Q: The target is a bacterial cytoplasmic protein, with this sequence: MSLNPKKAVKHSAFHRIELLASRACGCFKCLHIFSPDHIKEWADNGKTAICPYCKTNTVIGDASKYPINNDFLSTMQKALAN

The starting antibody Fv, numbered sequentially along each chain, is: VH: EVQLVESGAEVKKPGSSVKVSCKASGGDISLHYYSWVRQAPGQGLEWMGRIVLIFDTTRYAQKFQGRVTITADESTSTAYMELSSLRSEDTAVYYCARLSFSERPSRMPYWGQGTTVTVSS VL: QSALTQPASVSGSLGQSVTISCTGTSSEFGRLNYVSWYQQHPGKAPNLMIYDTNRHSGVSNRFSGSKSGNTASLTISGLQAEDEADYYCSSVDNDSILVFGGGTKLTVL

Predicted starting complex, target first:
């Protein structure tokens, strides 16, 4: 599978069920990796996670089948910087 | 380098509709929020709504719910705002504004030049 | 009602400082999450000055933003004639509903 950052972004909103089924989550803006239970705030009527560190809607969980590691999160960050 | 170019001024009769376009340069249109903001003569800024193409979602201010439709065409990098059932109170300058998907929507660094819509009988 | 309250006008003399307030008045906006400030000169599109407490690129360090409780503030020091404009705060709730304050006309004396 080609790791497409744009397709991965689709897993950063309206994803509460997927995110809460994940073991690890990552933020592709600030690059923190954390457990889903660190999430304190939700947007989109409770459906979209807010990063507990940088407070953006940029959280992706490993139940998305995308790798939650510094390398891939950095790739997403760079691809979306423009 | 980012430019938002809006369509030209329009004069409309009450009861008709207007559709304003906003053509964007730079970046992937699907990865941006496009907001529409209007300003009546001598009045303040009024947010109308926004679209995020990658999530296929729109949000509208309650005041405009039912009269406004915001769409986008990825192939032409153009966002649209259509306002129906026009009244004289809809006379305003209509702005499009853009921000990256990864930012919060109140941060809008890029604005179009504005489109004047005049509604008169 | 208005979710963000700004004074209708403020004034200050050249070289002085002024502060423009923006107060959240509803439960969705009372914490003033992600407040931005815009400057608008007559006939021009709004220009982003401050987002949260950060200056937008190219904005003079005479402009600063702060927040305390349910009130955000824009402070302009060393007032210059070109600072005479309308200023708007904006905020967003957790559902990405955005609102602007009513605007503040700054007069430089």

A: Every structure and binding outcome here is predicted rather than measured.

Q: Does binding rise with valine in place of VH Thr57?

A: No, predicted binding stays flat, so threonine remains. Both similarly shaped side chains rest against target Phe14, which suggests the hydroxyl is dispensable. Elsewhere, VL Tyr34 and VL Asp95 lose hydrogen bonds to the target backbone.

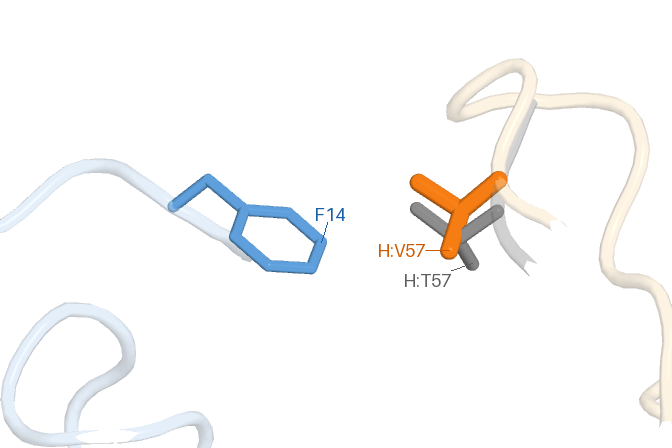
Valine (orange) in place of VH Thr57 (gray), beside target Phe14 (blue). In every panel, a dashed line is a polar contact in that particular model; the discussion ignores those that don't recur across predictions.

Q: Where does alanine in place of VL Arg31 belong: stronger binder, weaker binder or no change?

A: No change is predicted, and arginine stays. Its salt bridge to target Glu41 disappears, while VL Ser96 gains a hydrogen bond to target Asp44. The bridge may be worth little, or its loss may be offset.

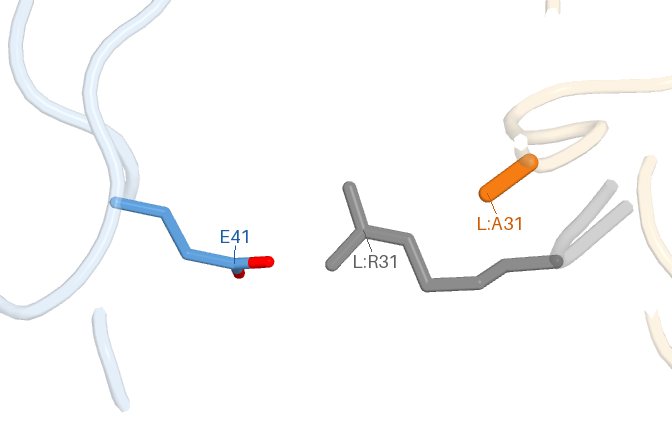
Alanine in place of VL Arg31, with target Glu41.

Q: Would tyrosine in place of VH Phe55, alanine in place of VH Ser102 and tyrosine in place of VH Arg104 improve, impair or maintain binding?

A: They are predicted to impair it, and are dropped. Beforehand, VH Phe55 lies against target Val9, Lys10 and Ala13, VH Ser102 skims the surface, and VH Arg104 hydrogen-bonds to target Asn57. The variant cannot be placed reliably on the target, and no single mutation can be blamed.

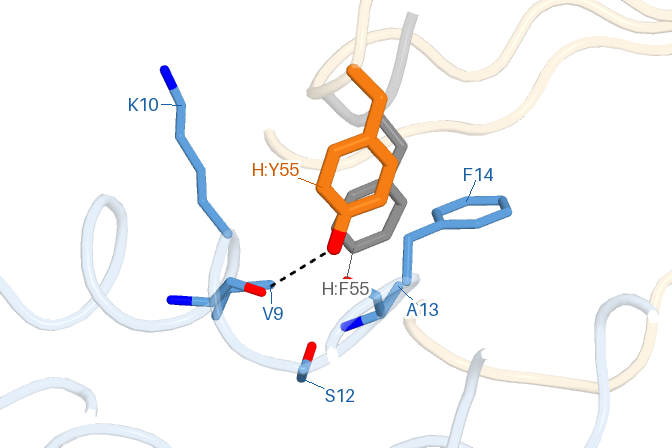
Tyrosine in place of VH Phe55, with target Val9, Lys10 and Ala13.

Q: Consider serine in place of VL Asn94. Does it raise, lower or preserve binding?

A: It raises predicted binding, making this variant the running best. Asparagine leans on target Ile50, whereas serine makes backbone-to-backbone hydrogen bonds with target Asp44 and Asn45, plus a further bond to Asn45. Neighboring VL Asp95 and Ser96 also gain hydrogen bonds there.

The smaller residue may let the two loops fit more closely. That apparently outweighs losing the salt bridge from VH Arg59 to target Asp44 and the contacts of VL Tyr34 with target Lys55.

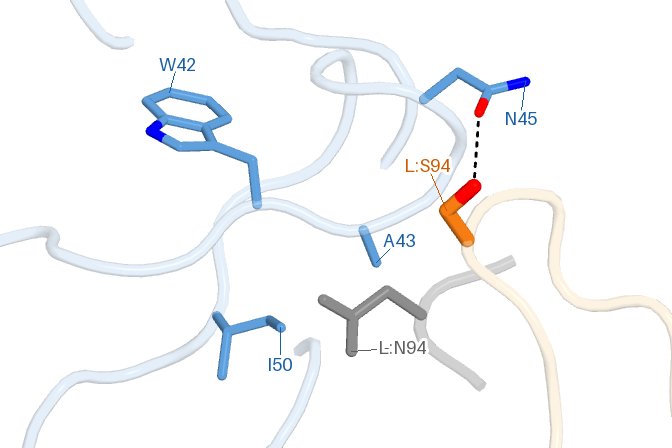
Serine in place of VL Asn94, with target Asn45 and Ile50.

Q: Do histidine in place of VH Phe55, serine in place of VH Thr57 and valine in place of VL Leu98 impair binding?

A: No, predicted binding improves, and all three carry forward. Histidine keeps a ring against target Lys10 and Ala13 and adds hydrogen bonds, which a phenyl ring cannot offer, to target Ser12 and the Val9 backbone. VH Ser57 still meets target Phe14, while VL position 98 has no lasting contact either way. Histidine is a plausible contributor, but its effect is not isolated.

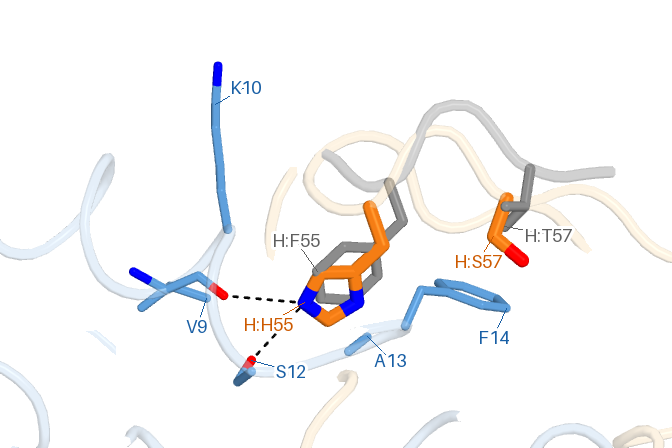
Histidine and serine in place of VH Phe55 and Thr57, with target Val9, Lys10, Ser12, Ala13 and Phe14.

Q: Does binding rise with alanine in place of VH Gly26, glycine in place of VH Asp28 and leucine in place of VH Phe101?

A: No, it stays level in the model, and the running best stands. VH position 26 makes no steady contact, and glycine gives up the salt bridge to target Lys6. Leucine retains target Val9 and Leu80 but loses Phe28. VH Leu31 settles against target Lys6, Val9 and Leu80, possibly compensating.

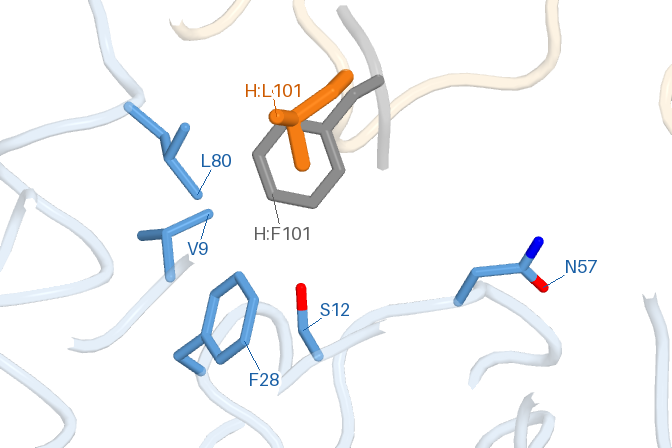
Leucine in place of VH Phe101, with target Val9, Phe28 and Leu80.

Q: Does methionine in place of VH Pro105 make a stronger binder, a weaker one or no difference?

A: No difference is predicted, so proline stays. Neither residue engages the target consistently. Elsewhere, VH Leu31 gains contacts and takes over target Leu80 from VH Ser102, without evident benefit.

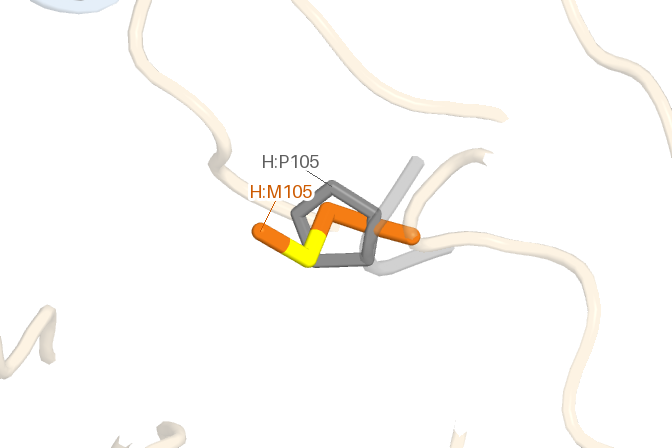
Methionine in place of VH Pro105, with no target residue near enough to show.

Q: Is glycine in place of VH Ser100 likely to improve, impair or maintain binding?

A: It is expected to impair binding, and is discarded. Serine only grazes target Leu80, and glycine loses even that. So small a contact hardly explains the result; glycine may instead make CDR-H3 too flexible at this point.

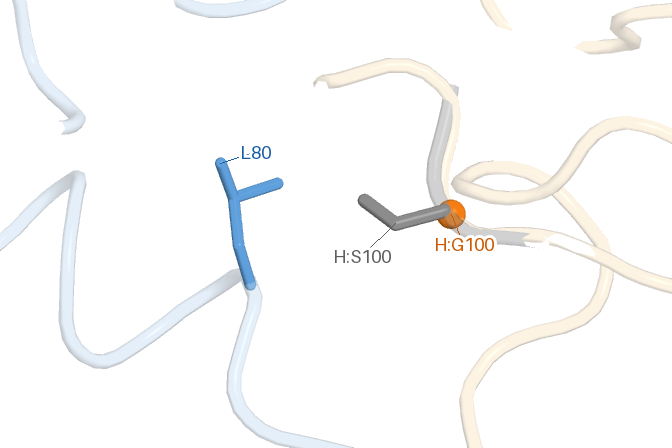
Glycine in place of VH Ser100, with target Leu80.

Q: Take tyrosine in place of VL Ser94. Is binding raised, lowered or preserved?

A: It is preserved in the prediction, and serine is retained. The backbone hydrogen bonds to target Asp44 and Asn45 fade to a light touch. Since a bulky residue does about as well, neither those bonds nor small size fully explains serine's earlier gain.

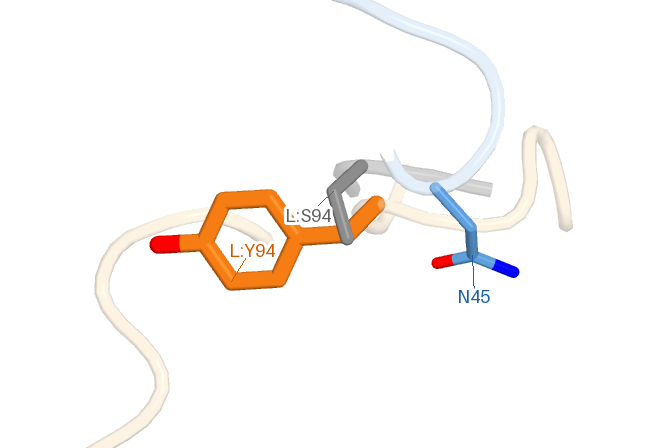
Tyrosine in place of VL Ser94, with target Asn45.

Q: Does glycine in place of VH Arg107 impair binding?

A: No, predicted binding improves greatly, and this becomes the running best. Neither residue has a stable target contact. VH Asp28 now nestles against target Lys6, and VH Leu31 against target Val9 and Leu80, while the losses include the salt bridge from VH Glu103 to target Lys29. The effect seems indirect: removing a long, charged side chain may let CDR-H3 settle differently.

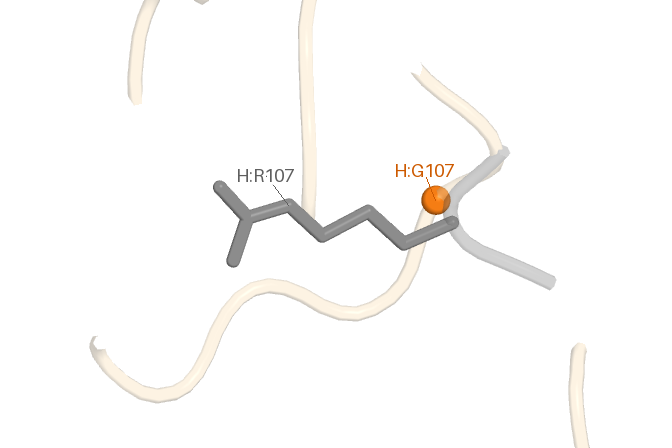
Glycine in place of VH Arg107, with the old binder laid onto the new pose and no target residue close enough to draw.

Q: Does binding rise with phenylalanine in place of VH His55, valine in place of VH Ser57 and glycine in place of VL Leu32?

A: No, predicted binding falls sharply, and none is kept. No dependable bound arrangement emerges. The mutations remove histidine's hydrogen-bonding groups, alter the residue beside target Phe14 and strip away a leucine lying against target Glu41, Ile50 and Lys55. VH Phe55 and Val57 are tolerated together in an earlier background, which casts suspicion on the glycine without isolating it.

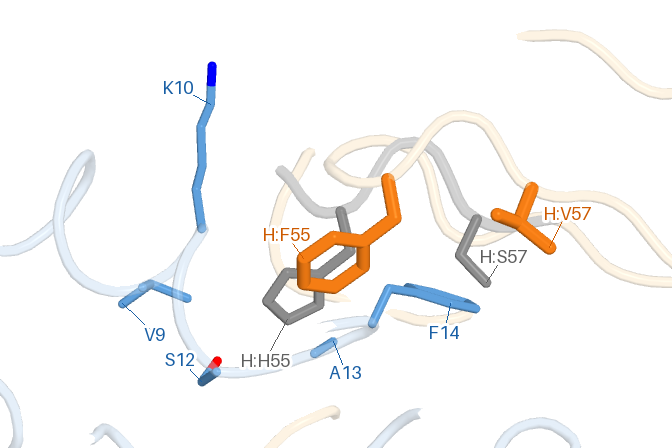
Phenylalanine and valine in place of VH His55 and Ser57, with target Val9, Ser12 and Phe14.

Q: How would you sort tyrosine in place of VH Asp28, valine in place of VH His32 and glutamine in place of VH Arg98: stronger, weaker or unchanged?

A: Much weaker, by prediction, so the running best holds. In it, VH Asp28 pairs with target Lys6, while VH His32 and Arg98 brush target Asn82. The variant's position is too uncertain to read new contacts, and any of the mutations could be responsible.

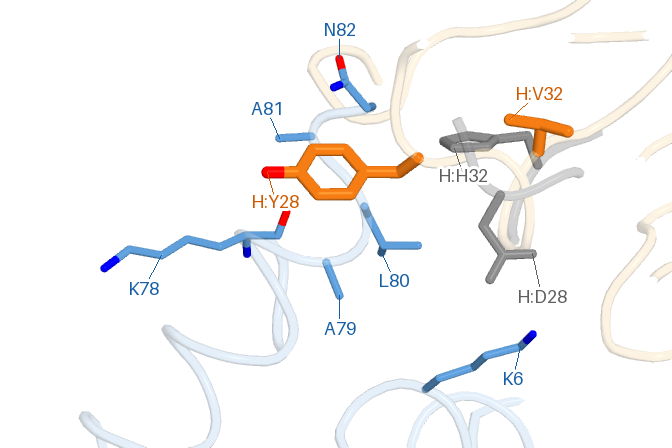
Tyrosine and valine in place of VH Asp28 and His32, laid onto the earlier pose, with target Lys6, Leu80 and Asn82.

Q: Would leucine in place of VH Asp28, alone, improve, impair or maintain binding?

A: It severely impairs modelled binding, and aspartate stays. Leucine cannot form the salt bridge to target Lys6, and no convincing complex results. Yet the earlier variant carrying glycine here loses that bridge harmlessly. A greasy side chain beside lysine may be worse than none, or the bridge may matter more in this background.

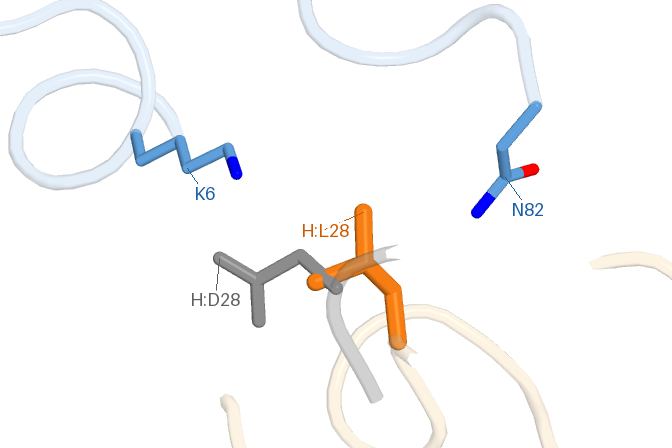
Leucine in place of VH Asp28, with target Lys6 and Asn82.

Q: Consider isoleucine in place of VH Phe101. Does it raise, lower or preserve binding?

A: It preserves computed binding and is not adopted. Phenylalanine by now only skims target Lys29, whereas isoleucine sits against target Leu80. VH Glu103 regains its salt bridge, but VL Leu32 loses target Ile50 and Lys55, so the changes may cancel.

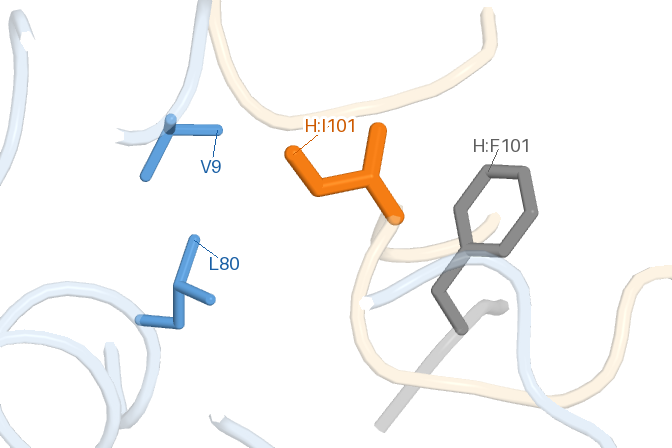
Isoleucine in place of VH Phe101, with the old binder laid onto the new pose beside target Val9 and Leu80.

Q: Do methionine in place of VH Ser57, serine in place of VH Arg98 and phenylalanine in place of VH Arg104 impair binding?

A: Yes, predicted binding is heavily impaired, and they are dropped. Originally VH Ser57 contacts target Phe14, VH Arg98 brushes target Asn82, and VH Arg104 grazes target Lys29 and Cys54. The new contacts cannot be read with confidence. Both variants replacing VH Arg98 fare badly, hinting that it supports the loop, though it never changes alone.

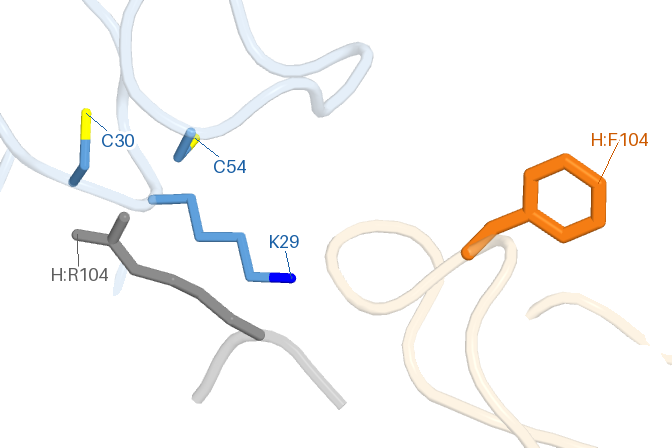
Phenylalanine in place of VH Arg104, laid onto the earlier pose, with target Lys29, Cys30 and Cys54.

Q: Does binding rise with threonine in place of VH Ile54?

A: No, it is predicted to fall steeply, so isoleucine remains. Isoleucine fits against target Lys6, Val9 and Lys10, where valine and the lysines' hydrocarbon stems can offer a nonpolar surface. Smaller, polar threonine probably covers it poorly, and the variant has no trustworthy placement.

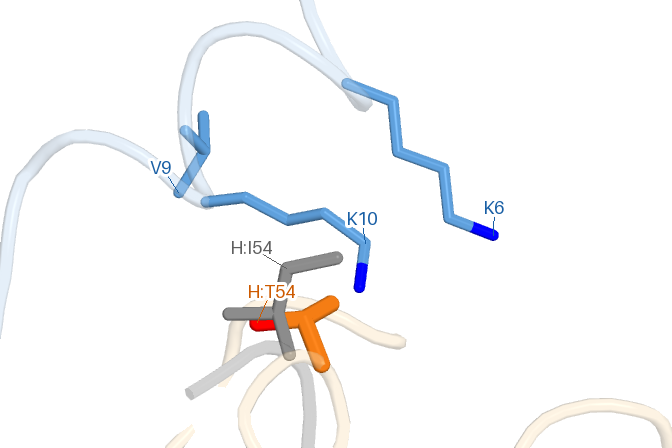
Threonine in place of VH Ile54, laid onto the earlier pose, with target Lys6, Val9 and Lys10.

Q: Is the binder stronger, weaker or unchanged with valine in place of VL Ser94?

A: Unchanged in the prediction, so serine stays. The backbone hydrogen bond to target Asn57 survives. Valine adds nonpolar contact with target Ala43 and Ile50, but VL Leu32 loses that same Ile50, perhaps an even trade.

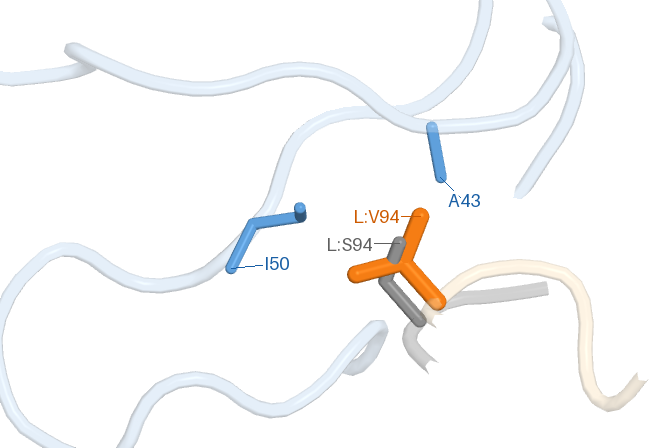
Valine in place of VL Ser94, with target Ala43 and Ile50.

Q: Should valine in place of VH Arg104 improve, impair or maintain binding?

A: It is expected to maintain binding, leaving the running best in place. Both residues only graze target Lys29 and Cys54, so arginine's charge seems unnecessary here. VH His55 gains contact with target Phe14, to no clear advantage.

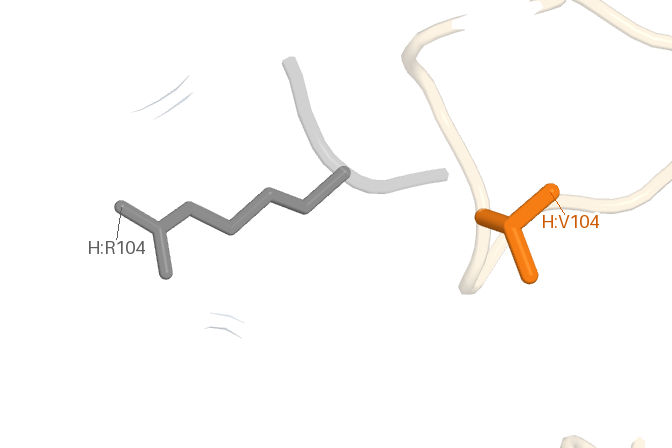
Valine in place of VH Arg104, with the old binder laid onto the new pose and no target residue near enough to show.

Q: Which design is best overall?

A: The one with VH His55, Ser57 and Gly107 and VL Ser94 and Val98. It is predicted to bind far better than the start, with a confidently modelled interface. Its sequence is: VH: EVQLVESGAEVKKPGSSVKVSCKASGGDISLHYYSWVRQAPGQGLEWMGRIVLIHDSTRYAQKFQGRVTITADESTSTAYMELSSLRSEDTAVYYCARLSFSERPSGMPYWGQGTTVTVSS VL: QSALTQPASVSGSLGQSVTISCTGTSSEFGRLNYVSWYQQHPGKAPNLMIYDTNRHSGVSNRFSGSKSGNTASLTISGLQAEDEADYYCSSVDSDSIVVFGGGTKLTVL

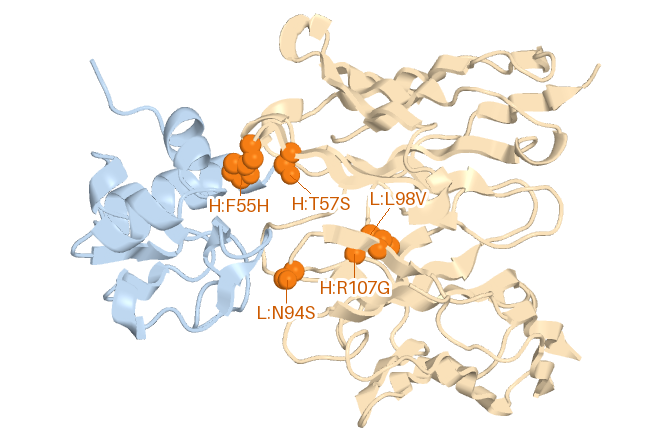
The whole final complex, with the target pale blue, the binder pale orange and side chains that differ from the start as orange spheres.

Q: What does this target want from a binder?

A: The predictions favor nonpolar cover of the target helix bearing Lys6, Val9 and Lys10, supplied by VH Ile54 and Leu31. Around target Lys6 they favor acidic or polar partners: VH Asp28, Glu74 and Ser30. A hydrogen-bonding ring at VH 55 and a small residue at VH 57 suit the adjoining target Ser12, Ala13 and Phe14. VL Leu32 covers a second patch at target Glu41, Ile50 and Lys55, while VL 94 favors serine over asparagine and also accepts valine or tyrosine.

Away from direct contact, the predictions strongly favor glycine over arginine at VH 107, and VH 101, 104 and 105 allow some variety. They disfavor threonine at VH 54, leucine at VH 28 and glycine at VH 100. Replacing VH Arg98 or VL Leu32 also looks risky, though that evidence comes only from combined mutations.